User: The target is methyl-accepting chemotaxis protein II, the aspartate sensor-receptor of Enterobacterales.

Target sequence: MRNLASRSAQAAKEIKALIEDSVSRVDTGSVLVESAGETMTDIVNAVTRVTDIMGEIASASDEQSRGIDQVALAVSEMDRVTQQNASLVQESAAAAARAGRAGQPSDPGGIGFPPGIATAGGK

Starting binder: SSGSGESLEELLEKPEEAKERRRERLEENYDRLEKIQDLLKKIKRQLAEIAEANPTPEVAKNYKESVKRVDELYEKAERLRKQIREWRKEIDN

Co-folded model of the target and the binder:
């Protein structure tokens, strides 16, 4: 009886300690899981906001790049026609000087600046 | 637009790389606009030289119209560069 009672008391003490340790671990784990859940929600919300903003910037910058392409084409056409007009003016002046007829007017009618350069490349 | 969006998975795994890709695209557009503005300055100088060399009423009229268009394109490019500067601030925040 004494040996059985002592073994029973020791076993009860060990079981109580295991129960108390298990309860403490469960409580700590429950708090950690709840905090992790709230943190994960905050992270998802923040990433969703960044994704939306970054998507808007990417889409707008791609549209801007296409607009820049159109401006670049228009400017390149203006540069080309401007250089052609400059060459024609220089050739007309040189030809008039070589003919020895400075009094005969050089008509720049075909050399006018390009109303079309402003719109030709973009249309 | 299908070509411009990044997946949520990419942003979750590599957020600084996503920001850097946006910065690089913005800098590319910024540099292109600067080159466009430099070319517009060159064109404006050439227009003035042609008008000076051939001072007829027709050339003077065409000169005014061309300079107006150059100035409009230059200001458009400047507005786009301002947009890029503001988008840079949004990426950094």
């Amino acid at each position: 009886m004494r040996n059985l009672a002592s073994r029973s008391a020791q076993a009860a003490k060990e079981i109580k300690a295991l129960i108390e340790d298990s309860v403490s671990r469960v409580d700590t784990g429950s708090v950690l899981v709840e905090s992790a859940g709230e943190t994960m929600t905050d992270i998802v919300n923040a990433v969703t906001r960044v994704t939306d903003i970054m998507g808007e910037i990417a889409s707008a910058s791609d549209e801007q790049s296409r607009g820049i392409d159109q401006v670049a084409l228009a400017v390149s056409e203006m540069d080309r026609v401007t250089q052609q007009n400059a060459s024609l003016v220089q050739e007309s002046a040189a030809a008039a000087a070589r003919a020895g007829r400075a009094g005969q007017p050089s008509d720049p009618g075909g050399i006018g600046f390009p109303p079309g350069i402003a719109t030709a490349g973009g249309k | 637009s299908s070509g411009s969006g990044e997946s949520l998975e990419e942003l979750l795994e590599k957020p600084e790389e996503a920001k850097e890709r946006r910065r690089e695209r913005l800098e590319e557009n910024y540099d292109r606009l600067e080159k466009i503005q430099d070319l517009l300055k060159k064109i404006k100088r050439q227009l003035a030289e042609i008008a000076e060399a051939n001072p007829t009423p027709e050339v003077a009229k065409n000169y005014k119209e061309s300079v107006k268009r150059v100035d409009e394109l230059y200001e458009k490019a400047e507005r786009l560069r301002k947009q890029i500067r503001e988008w840079r601030k949004e990426i950094d925040n």

Reply: All structures here are computed, and each effect comes from comparing predicted interfaces, with nothing measured.

User: The first trial makes L12Q and E58V in the binder. True or false: this variant would outperform the starting design, our first parent.

Reply: False, it is predicted to underperform. L12, on the binder's first helix, packs against target V47, while E58, on the second, has no stable contact. The variant cannot be placed confidently. Losing a hydrophobic contact may be responsible, but the two substitutions are not separated.

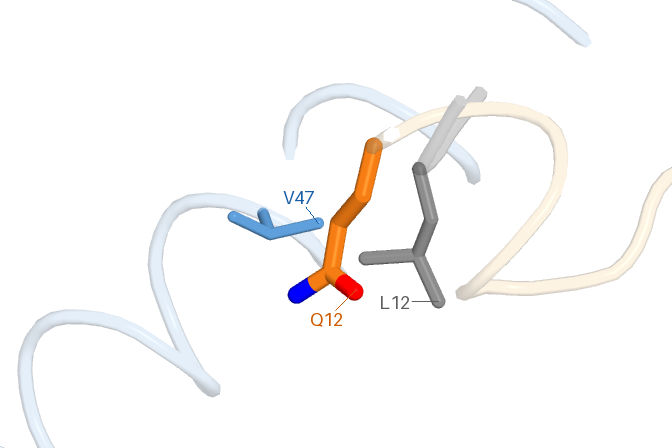
L12Q beside target V47, with the old side chain gray, the new one orange and target residues blue. Only one of the repeated predictions is pictured each time, with dashes for its possible hydrogen bonds; some don't hold up in repeat predictions, and the text doesn't count them.

User: Where does I84T land relative to the parent?

Reply: Far below it in the predictions. I84, on the second helix, rests against target Q64, and with threonine no reliable pose emerges. The smaller, polar side chain probably supports this patch less well.

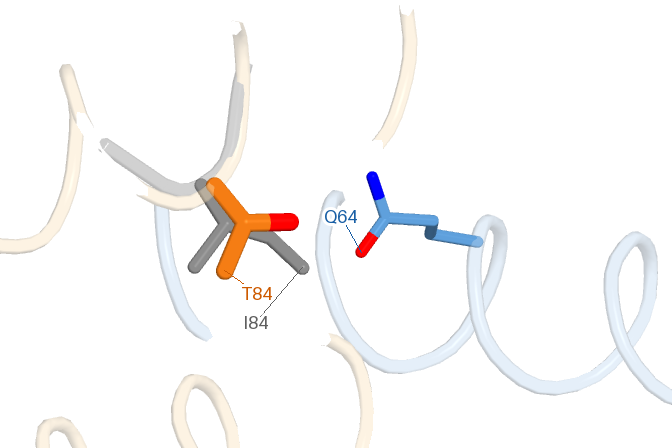
I84T near target Q64, with the variant laid onto the parent's pose.

User: Can you tell me whether L39K improves or worsens binding?

Reply: Neither; it is predicted to be neutral, so the parent stays. L39, on the first helix, packs against target V75. Lysine keeps that contact and reaches D79, its long carbon stem plausibly standing in for leucine.

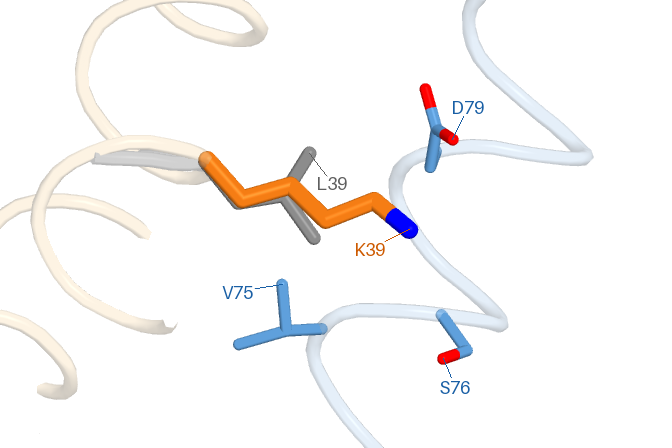
L39K with target V75, S76 and D79.

User: True or false: L26F would outperform the parent.

Reply: False, it is expected to do far worse. L26, on the first helix, only grazes target S61, yet phenylalanine leaves no confident pose. The ring may be too bulky, though so faint a contact cannot establish that.

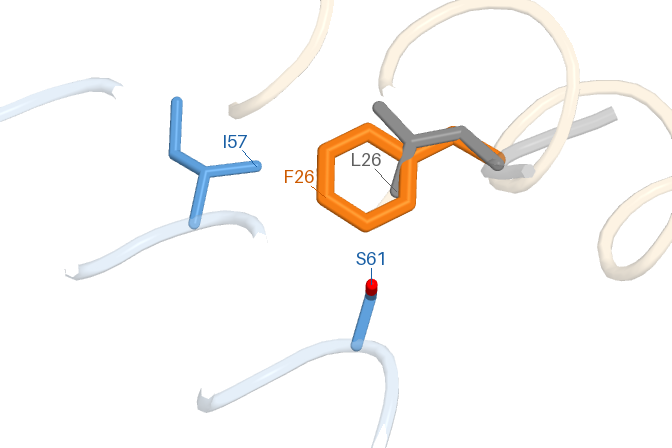
L26F near target I57 and S61, with the variant laid onto the parent's pose.

User: Where does the combination of N54Y, N62F and E90Q land?

Reply: On par, as modelled, and it is not kept. In the loop between the binder's helices, Y54 packs on target V89 as N54 does. On the second helix, position 62 swaps a glancing contact with F113 for one with N85, and position 90 still just brushes I53 and I57. The rings seem to find little extra to hold.

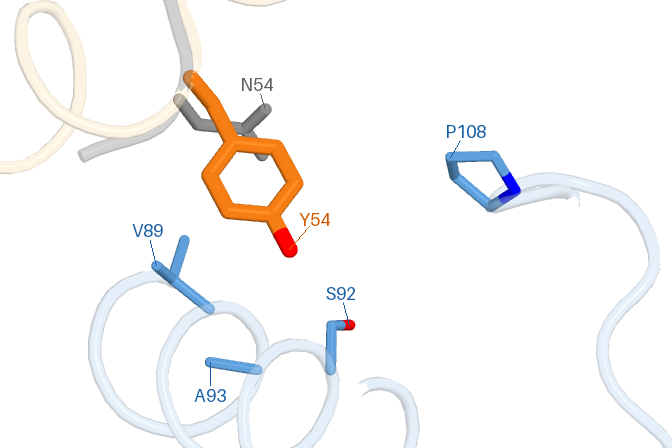
N54Y with target V89, S92, A93 and P108.

User: Do P15I and R22L together improve or worsen binding?

Reply: They improve predicted binding, and this variant becomes the parent. Both lie on the first helix. P15 has no steady contact, whereas I15 packs on target V47. R22 packs on M54 and A58 and hydrogen-bonds to the M54 backbone, while L22 packs on I57 and A58. The pose shifts, and binder L11, L12 and I91 lose their packing on T51, V47 and I57, respectively. Nonpolar side chains plausibly suit this hydrophobic stretch, and removing proline may steady the helix, but neither substitution can be credited alone.

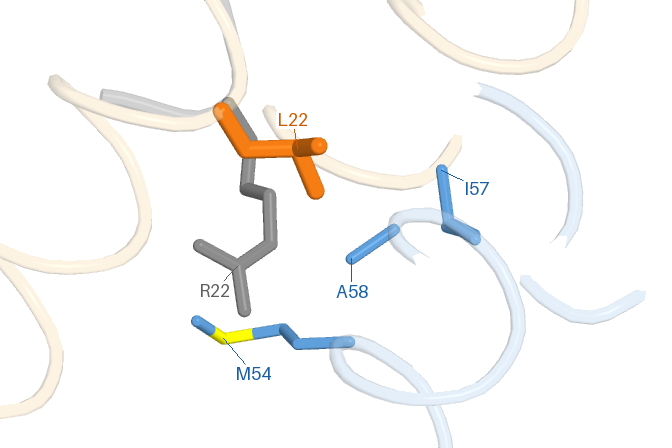
R22L with target M54, I57 and A58, the old binder laid onto the new pose.

User: True or false: K19I with E90N would outperform the new parent.

Reply: False, the prediction is that it underperforms. Position 19, on the first helix, packs on target M54 either way. N90 keeps the contact E90 makes with target A5 in this comparison and adds a hydrogen bond to its backbone. The pose shifts, but these contacts do not explain the decline.

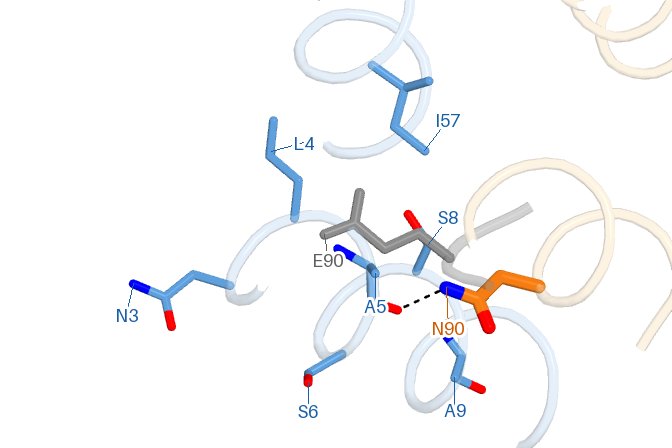
E90N with target N3, L4, A5, S6, S8, A9 and I57.

User: Where does I50N land relative to the parent?

Reply: Above it in the predictions, so it is carried forward. I50, late in the first helix, packs on target N85 and A86. Asparagine keeps the A86 contact and hydrogen-bonds to the T82 backbone. A small amide may suit this partly polar surface better than a purely hydrophobic group.

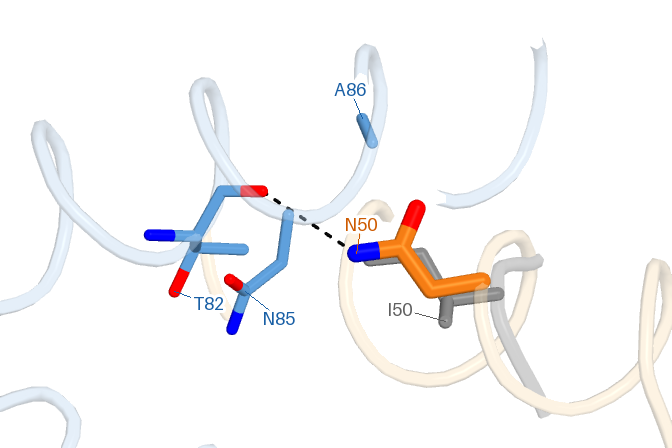
I50N with target T82, N85 and A86, the old binder laid onto the new pose.

User: Can you tell me whether N29A, L80F and Q83L together improve or worsen binding?

Reply: They greatly worsen predicted binding. N29, on the first helix, hydrogen-bonds to target S61 and Q64 and packs on S65 and I68, while alanine only skims I68. On the second helix, L83 loses the hydrogen bond from Q83 to Q64, and binder R32 also loses its bond to S65. F80 keeps the backbone bond and packing that L80 makes with Q64, and adds I68. Dismantling the polar network probably outweighs that gain, though the blame cannot be divided.

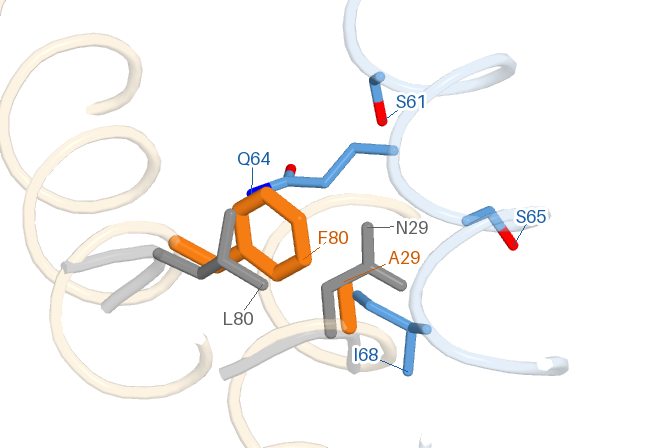
L80F and N29A with target S61, Q64, S65 and I68.

User: True or false: a variant with L11P, R25I and L39T would outperform the parent.

Reply: False, it is computed to underperform. All three sit on the first helix. Binder R25 normally forms a salt bridge with target D62 and a hydrogen bond to the A58 backbone. In the shifted pose, I25 meets target A11 and I15 instead, and P11 leaves V47 for target R25 and V26. T39 keeps V75 and adds D79.

Binder E10 and R21 gain salt bridges to target R25 and E14, but N29 loses its bond to the S61 backbone. Losing the charged anchor or putting proline in a helix could each contribute.

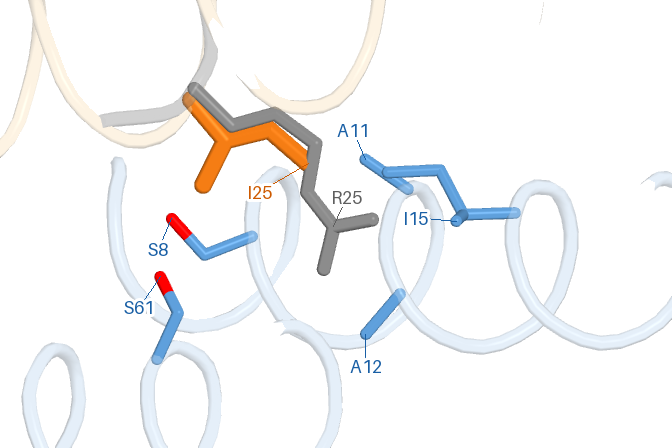
R25I with target S8, A11, A12, I15 and S61, the old binder laid onto the new pose.

User: Where does the variant with L39I, N62F and E90P land?

Reply: On par, by prediction, so the parent is unchanged. I39 packs on target V75 just as leucine does. N62 has no steady contact here and F62 only brushes V81 and N85, while position 90 goes from grazing I53 and I57 to grazing I57 alone. Little changes at the interface, which fits the tie.

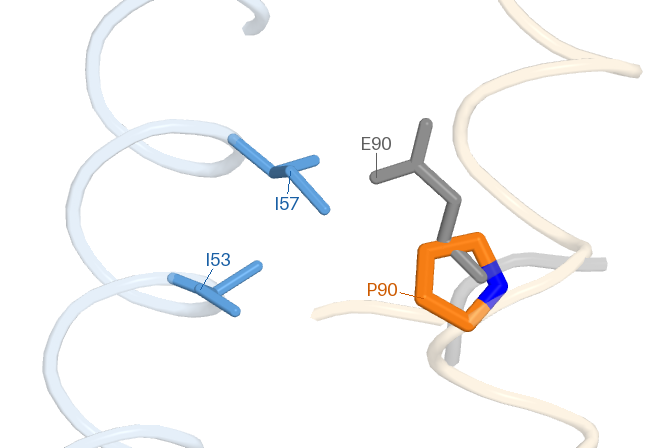
E90P with target I53 and I57.

User: Do N29A, N50I and W87R together improve or worsen binding?

Reply: They worsen it sharply in the predictions, leaving no trustworthy pose. The substitutions remove the side chains that hydrogen-bond from N29 to target S61 and Q64 and from N50 to T82. They also take away the second helix's W87 ring, which spans I57, A60, S61 and Q64. Any of these losses could matter.

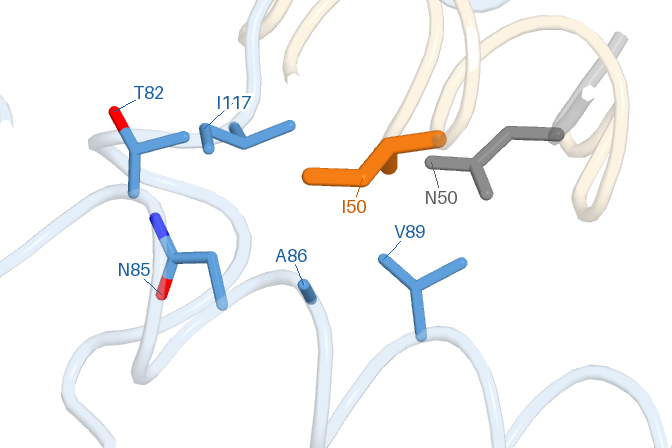
N50I with target T82, N85, A86, V89 and I117.

User: True or false: R25T with W87I would outperform the parent.

Reply: False, it is predicted to fall far short, again without a confident pose. Threonine cannot replace the salt bridge from binder R25 to target D62, and isoleucine offers much less surface than W87. Both trials that replace this tryptophan fare very poorly, which suggests it matters, although neither isolates it.

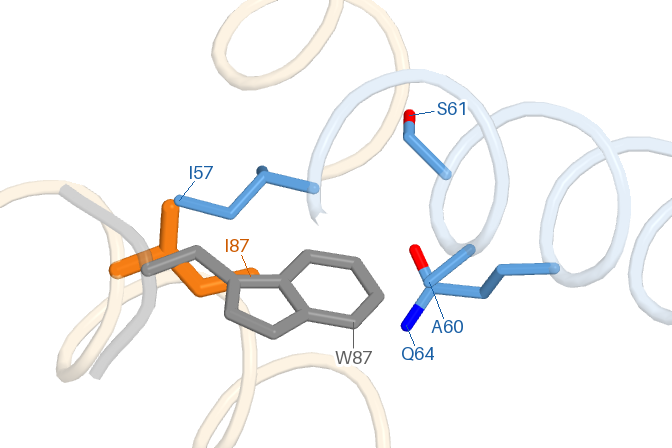
W87I near target I57, A60, S61 and Q64, with the variant laid onto the parent's pose.

User: Where does I36Y land relative to the parent?

Reply: Below it, as modelled. I36, midway along the first helix, packs on target V71 and A72. Tyrosine keeps A72 but trades V71 for I68, suggesting that a compact aliphatic side chain fits better than a ring.

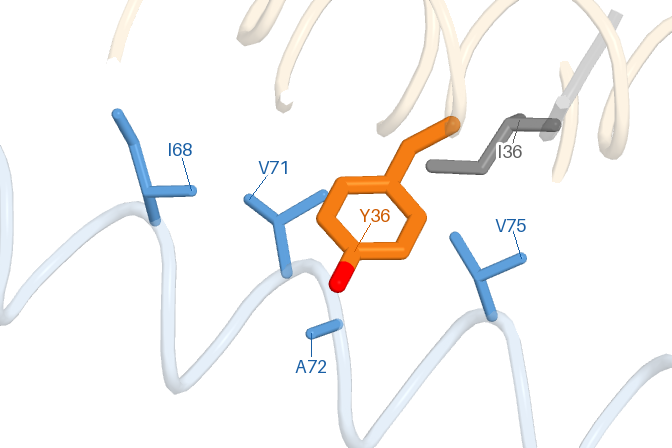
I36Y with target I68, V71, A72 and V75.

User: Can you tell me whether N54Y, N62F and E90Q improve or worsen binding on the current parent?

Reply: They improve predicted binding, and all three are kept. Where N54 meets only target V89, Y54 also covers S92, A93 and P108. Position 62 goes from no steady contact to packing on N85 and the target's loop residues F113, P115, G116 and I117. Q90 settles against I57, which E90 only grazes. Binder Q46, N50 and S66 also gain contacts with A86, V89 and I117, respectively.

The same trio ties on the starting design, so its value appears to depend on the substitutions adopted since. Those may position the rings to engage the loop, though individual contributions are unresolved.

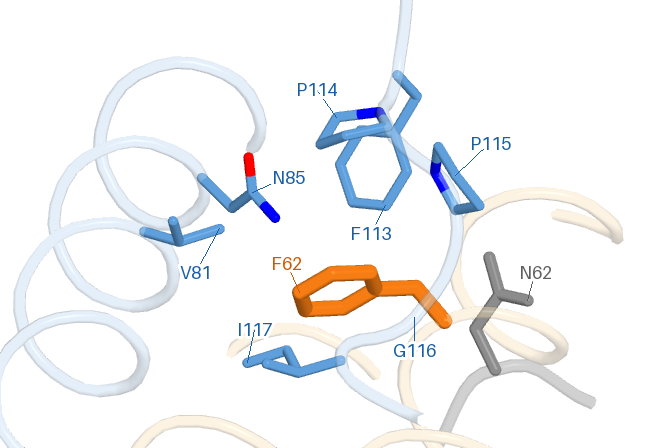
N62F with target V81, N85, F113, P114, P115, G116 and I117.

User: True or false: I91L would outperform this parent.

Reply: False, the two are predicted to tie, and I91 stays. Near the end of the second helix, leucine packs on target I57, which isoleucine only brushes. The added contact seems too peripheral to matter.

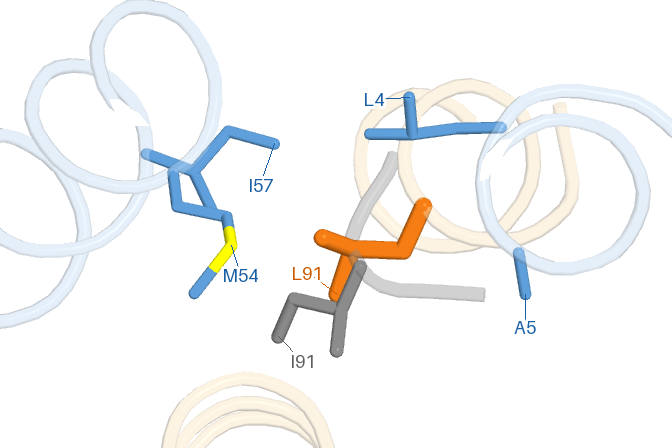
I91L with target L4, A5, M54 and I57.

User: Which design is best overall, and what does this target want from a binder?

Reply: The best carries P15I, R22L, I50N, N54Y, N62F and E90Q. It is predicted to bind far better than the start, with a confidently modelled interface.

Final binder: SSGSGESLEELLEKIEEAKERLRERLEENYDRLEKIQDLLKKIKRQLAENAEAYPTPEVAKFYKESVKRVDELYEKAERLRKQIREWRKQIDN

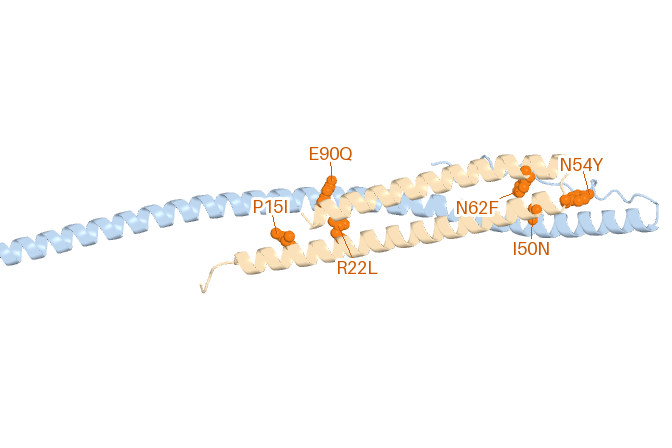
The final complex, with the target pale blue, the binder pale orange and side chains that differ from the start as orange spheres.

The predictions favor aliphatic side chains along the target's helical face: binder I15 on V47, L22 on M54, I57 and A58, I36 on V71 and A72, and I84 against Q64. Binder W87 adds a broad ring across I57 to Q64.

In the middle, they favor keeping polar partners. Binder N29 and Q83 hydrogen-bond to target Q64, and binder R25 and R32 pair with D62 and D69. Farther along, asparagine is preferred over isoleucine at 50, although its hydrogen bond to T82 is absent from the final model. Aromatics at 54 and 62 cover the target's V89 region and adjoining loop, with a benefit seen only alongside Q90 and the earlier substitutions.

Binder positions 39 and 91 tolerate some variation. The predictions argue against bulky rings at 26 and 36, threonine at 84, and combinations that strip away W87 or the central polar contacts.